# Fitting a helical minibinder to a DUF1540 domain

How does a helix grip a surface made mostly of loops? The site on this DUF1540 domain-containing protein from Eubacteriales mixes acids, small polar side chains and exposed backbone with a few greasy groups. Covering polar atoms costs them their water, so a binder has to offer something in return. All structures and binding effects described here are computed, not observed.

The target sequence is: MPKLRCTVTNCSYNKEDYCSLNYIEIDGNGKQATNVEDTCCANFDSTEYTLSNQEHMAQAVVDIKCTADNCIFNHHTECHAEEVGVAGASTCTCSHDTQCGTFRCGRS

The starting design, an 89-residue minibinder, is: NFLKMLKLKKQINQIQDRYQNIFHPEKRALEKEFRKTLYKVKDSGKLSEEEYQRFSAKESEKHKKEAHEIYERIKAEMLKEIAEAIAAN

Each variant makes one mutation in the binder and is compared with the best design so far, initially the starting design.

## The target's Leu51 loop and the binder's first helix

Does Tyr71Gln reduce the binder's affinity for the target? Yes, the prediction is that it does. Tyr71, on the binder's second helix, rests against the target's Tyr49 and Leu51. Glutamine still touches Tyr49 and hydrogen-bonds to its backbone, but leaves Leu51. The new bond seems poor compensation for a broad ring.

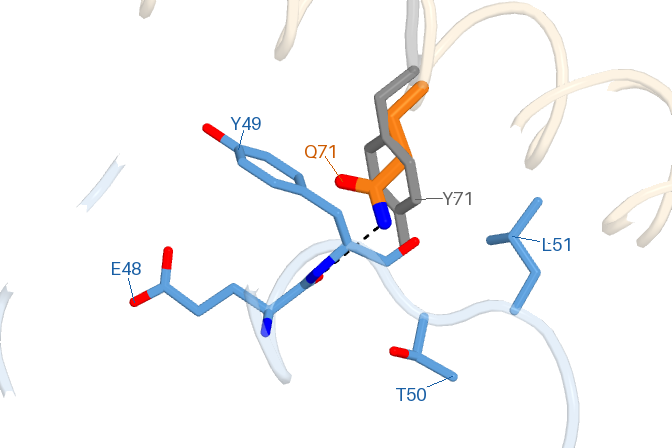
Tyr71Gln beside the target's Tyr49 and Leu51, with the old side chain in gray, the new one in orange and target residues in blue. In every panel, a dashed line is a polar contact in that particular model; a bond that most other predictions lack is treated as absent in the text.

Does Gln20Lys damage binding? It does; modelled binding suffers. From the first helix, Gln20 lies against the target's Leu51 and Ser52 and hydrogen-bonds to their backbone. Lysine retains only a hydrogen bond to Ser52. An amide can both donate and accept hydrogen bonds, which probably suits this loop better than an amine that only donates.

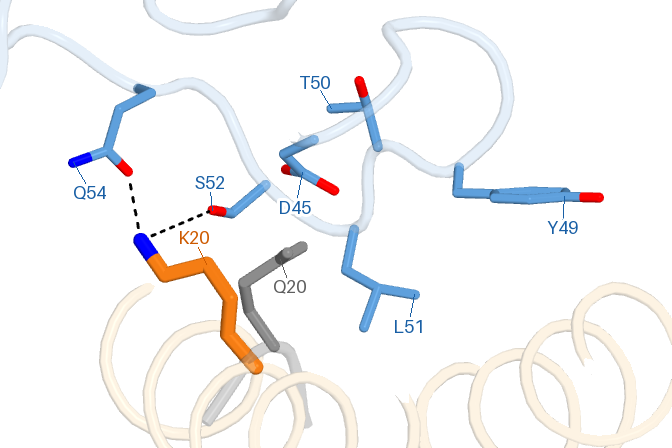
Gln20Lys with the target's Leu51, Ser52 and neighbouring residues.

If we make Arg35Ile, do we lose affinity? Yes, predicted affinity falls. Arg35 stretches from the first helix to the target's Asp27 and Cys40, which isoleucine only grazes. A short, uncharged side chain appears ill suited to reaching this acidic region.

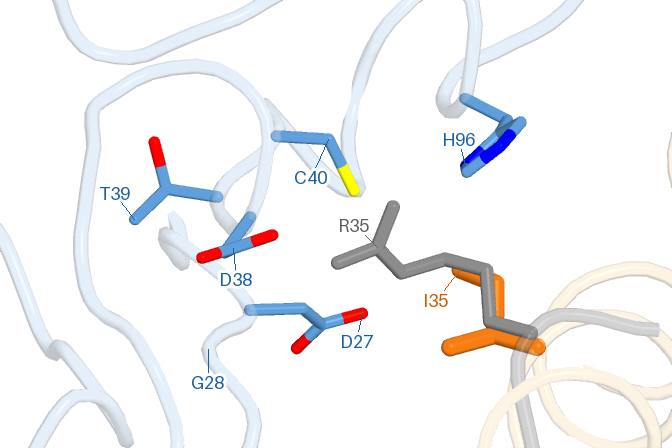
Arg35Ile near the target's Asp27 and Cys40.

Does Arg28Lys improve binding, or is it a liability? Neither; it is computed to be about neutral. The first helix's Arg28 leans on the target's Asn43. Lysine instead hydrogen-bonds to Ser95 and the backbone of Ala42 and Phe44, while binder Gln20 loses its packing against Leu51. New bonds need not bring a net gain, and we keep arginine.

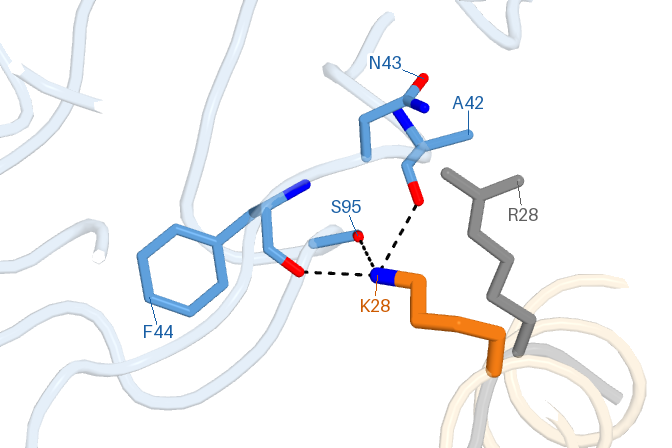
Arg28Lys among the target's Ala42, Asn43, Phe44 and Ser95.

Does Phe34Ile reduce affinity? No, it leaves predicted affinity much as it is. Both side chains reach from the first helix to the target's His96, suggesting that this contact needs no aromatic ring. With nothing gained, Phe34 stays.

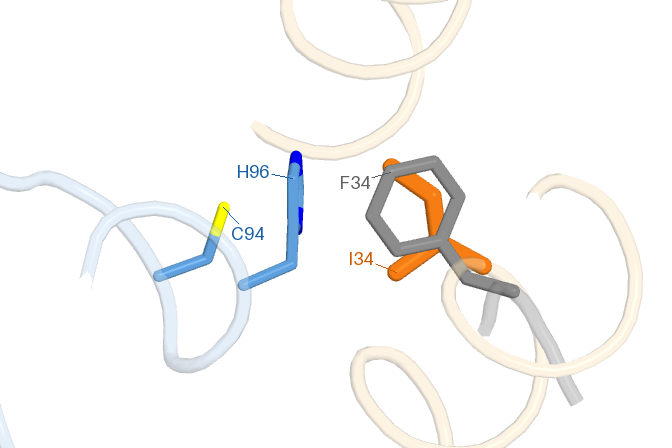
Phe34Ile beside the target's Cys94 and His96.

## The target's Tyr13, Asp27 and nearby loops

Does His24Arg harm binding? It doesn't; predicted binding improves. His24, on the first helix, touches the target's Tyr13 and hydrogen-bonds to it. Arginine preserves the hydrogen bond and adds a salt bridge to the target's Asp45, plausibly because it is longer and reliably positive. This variant becomes the best design so far.

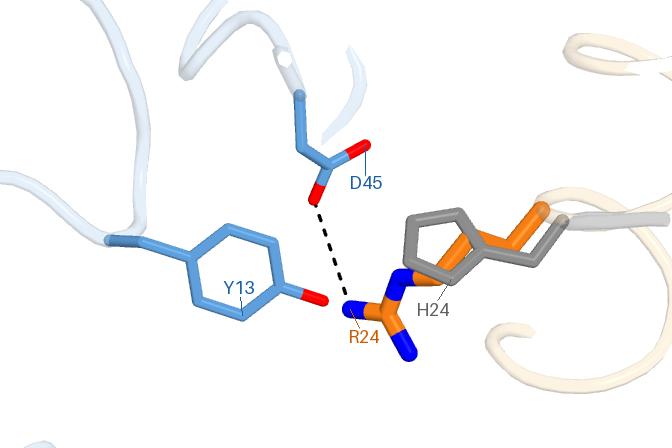
His24Arg with the target's Tyr13 and Asp45.

If we make Met78Leu, do we lose affinity? No, modelled affinity is roughly kept. Methionine and leucine both nestle against the target's Leu51 from the second helix. Either greasy side chain seems adequate, and Met78 is retained.

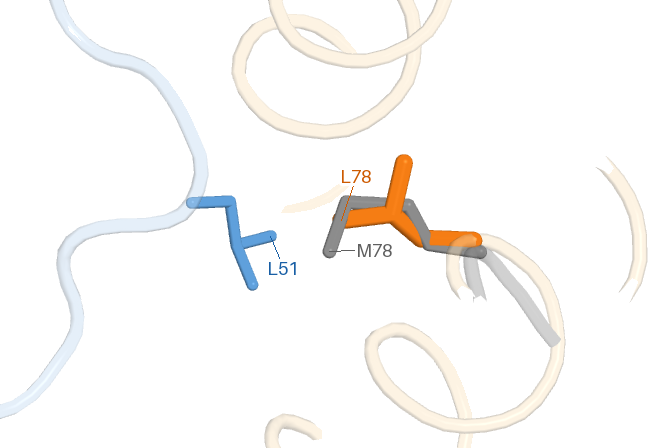
Met78Leu next to the target's Leu51.

Is Lys27Leu a help or a liability? Neither; the predicted effect is about neutral. Lys27, on the first helix, now lies against the target's Tyr49, which leucine hardly reaches. Meanwhile, binder Arg28 gains hydrogen bonds to the backbone of the target's Asn43 and Phe44, perhaps offsetting the loss. Lysine stays.

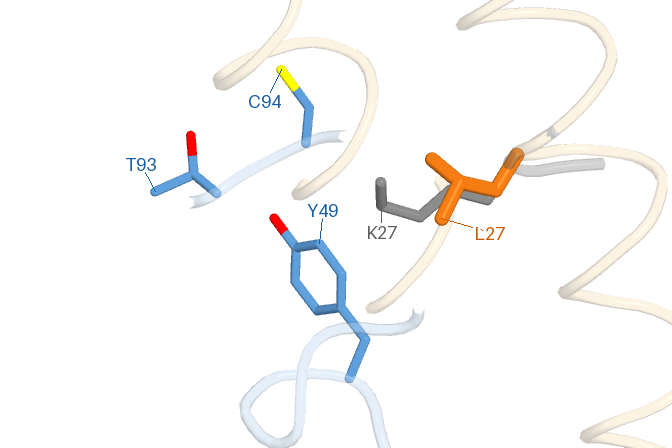
Lys27Leu near the target's Tyr49, Thr93 and Cys94.

Does Arg35Glu reduce affinity? Yes, computed affinity drops. In the best design so far, Arg35 touches the target's Cys40 and forms a salt bridge with Asp27. Glutamate touches His96 but puts a negative charge close to Asp27, and the salt bridge between binder Lys42 and target Asp38 also disappears. Taken with the isoleucine variant, this suggests that position 35 needs reach and positive charge.

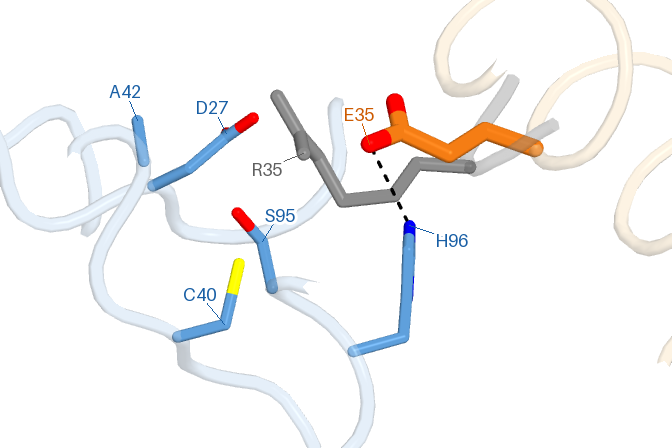
Arg35Glu with the target's Asp27, Cys40 and His96.

Does Gln16Val damage binding? It does; predicted binding suffers badly. Both side chains contact the target's Ser52 from the first helix, so the direct contact does not explain so large a drop. Binder Asp17 and Gln20 do lose their hydrogen bonds to Ser52, though other bonds form. Valine branches close to the backbone and is a poor helix former, so it may unsettle this stretch.

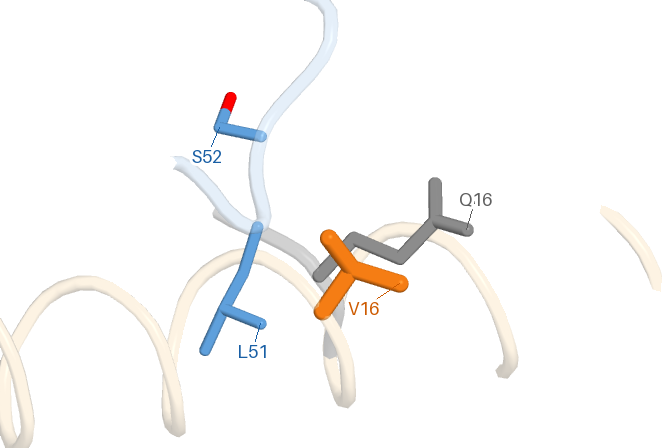
Gln16Val beside the target's Leu51 and Ser52.

## Around the target's Cys94, Tyr49 and Gln54

If we make His63Gln, do we lose affinity? No, we are predicted to gain it. His63, on the second helix, sits against the target's Cys94, while glutamine only brushes it. Elsewhere, binder Gln20 gains a hydrogen bond to the target's Tyr49 backbone, and binder Arg35 gains one to Ser95. The benefit may be indirect, since the local contact does not account for it. Gln63 joins Arg24 in the best design so far.

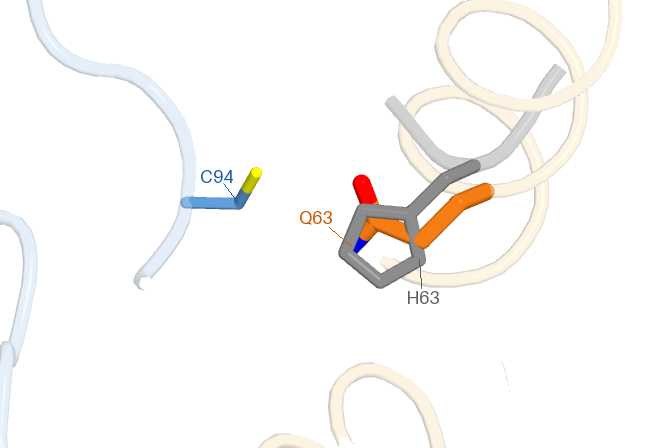
His63Gln beside the target's Cys94.

Does Tyr71Asp improve binding, or is it a liability? It is a severe predicted liability. Tyrosine covers the target's Tyr49 and Leu51, but with aspartate the binder cannot be placed reliably, so its new contacts are unknown. A small, charged group is presumably an even poorer substitute for the ring than glutamine.

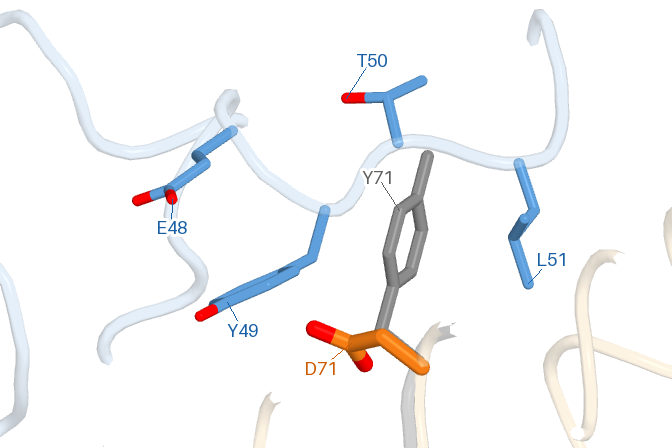
Tyr71Asp laid onto the earlier design's pose, near the target's Tyr49 and Leu51.

Does Lys27Arg reduce affinity? No, computed affinity stays about level. Arginine trades lysine's contact with the target's Tyr49 for a hydrogen bond to the Thr93 backbone, while binder Ala67 comes to rest against Tyr49. Since leucine is also tolerated, position 27 looks permissive. We keep lysine.

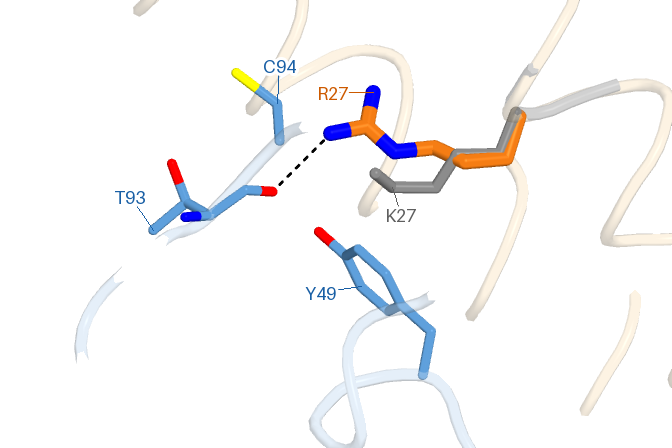
Lys27Arg among the target's Tyr49, Thr93 and Cys94.

Does Asp17Tyr hurt binding? It doesn't; modelled binding is stable. Asp17, on the first helix, here only skims the target's Ser52 and Gln54. The larger tyrosine settles against Gln54, but covering that polar side chain apparently earns little, and the mutation is not carried forward.

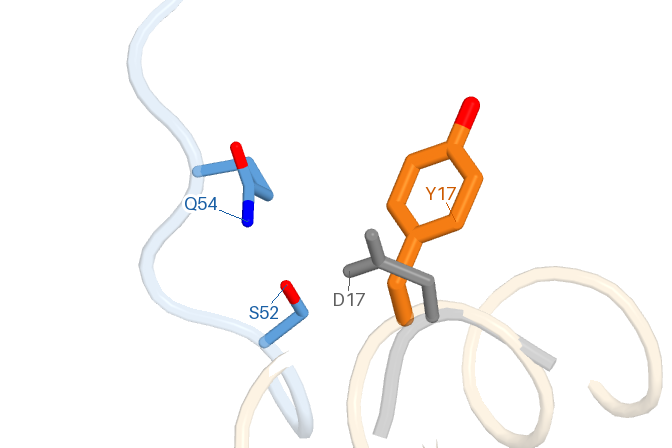
Asp17Tyr near the target's Ser52 and Gln54.

If we make Tyr71Phe, do we lose affinity? No, predicted affinity is essentially kept. Phenylalanine covers the target's Tyr49 and Leu51 as tyrosine does. Set beside glutamine and aspartate, it suggests that the ring matters and the hydroxyl is dispensable. Tyr71 remains.

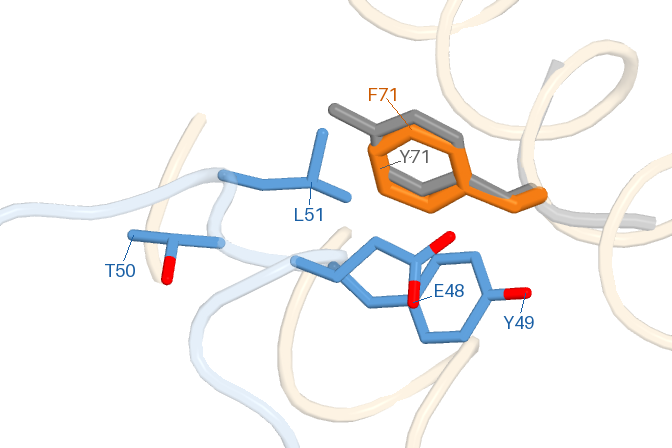
Tyr71Phe against the target's Tyr49 and Leu51.

## The target's Ser95 and Asp45

Does Glu31Ile improve binding, or is it a liability? It is a predicted liability. Glu31, on the first helix, touches the target's Cys94 and hydrogen-bonds to both the backbone and side chain of Ser95. Isoleucine keeps the Cys94 contact but cannot make those bonds, which probably leaves polar groups poorly satisfied.

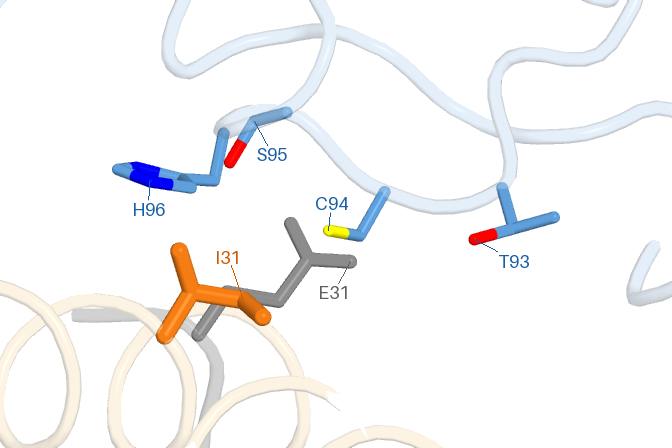
Glu31Ile beside the target's Cys94 and Ser95.

Does Glu31Asp reduce affinity? No, it raises predicted affinity. Aspartate keeps the contact with the target's Cys94 and the bond to the Ser95 backbone, giving up the bond to the serine side chain. Binder Phe34 now reaches Cys94, and binder Arg35 hydrogen-bonds to the backbone of the target's Asp27 and Asp38. Those Arg35 bonds also appear with isoleucine, so they cannot alone explain the gain. A shorter acid may simply fit better while still satisfying the backbone. Asp31 is carried into the best design so far.

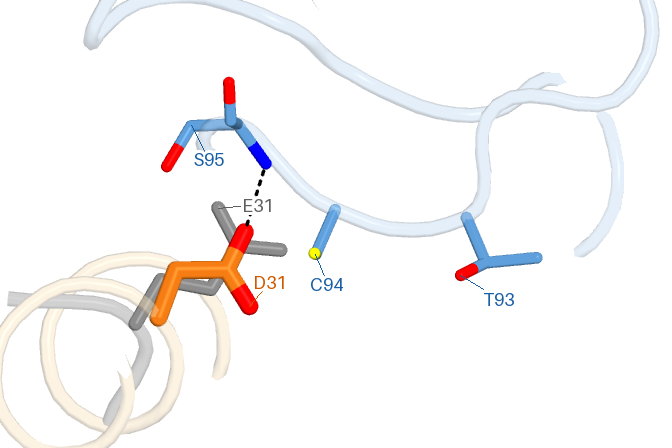
Glu31Asp with the target's Thr93, Cys94 and Ser95.

Does Arg24Glu damage binding? It does; computed binding suffers greatly. Glutamate still hydrogen-bonds to the target's Tyr13 and touches Asp45, but arginine's salt bridge gives way to two negative charges side by side. Histidine, arginine and glutamate all bond to Tyr13, so charge near Asp45 is the likeliest thing separating them. Arg24 stays.

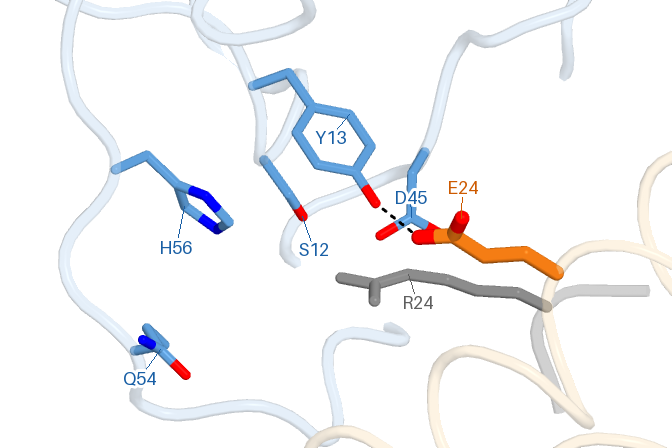
Arg24Glu near the target's Tyr13 and Asp45.

## What the target wants from a binder

The best design overall carries His24Arg, His63Gln and Glu31Asp. It is predicted to bind far better than the starting design, and its interface is modelled with confidence.

Its sequence is: NFLKMLKLKKQINQIQDRYQNIFRPEKRALDKEFRKTLYKVKDSGKLSEEEYQRFSAKESEKQKKEAHEIYERIKAEMLKEIAEAIAAN

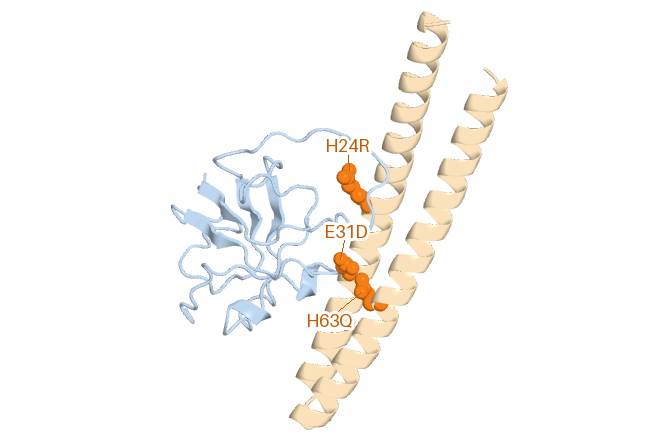
The whole final complex, with the target in pale blue, the binder in pale orange and the side chains that differ from the start as orange spheres.

The predictions favor long, positive side chains facing the target's acids: binder Arg24 at Asp45 and binder Arg35 at Asp27. They favor an aromatic ring, tyrosine or phenylalanine, at binder position 71 over the target's Tyr49 and Leu51, with methionine or leucine alongside at 78.

For the target's polar groups, they favor glutamine at binder positions 16 and 20 along the Leu51 and Ser52 loop, and a short acid at 31 to accept a hydrogen bond from the Ser95 backbone. Glutamine is preferred to histidine at 63, though the reason is uncertain. Binder positions 17, 27, 28 and 34 tolerate the substitutions tried.

The predictions argue against acids at binder positions 24 and 35, glutamine or aspartate in place of the ring at 71, and lysine at 20. They also argue against valine at 16 and isoleucine at 31 or 35, where a branched, greasy side chain displaces a polar one suited to this largely polar site.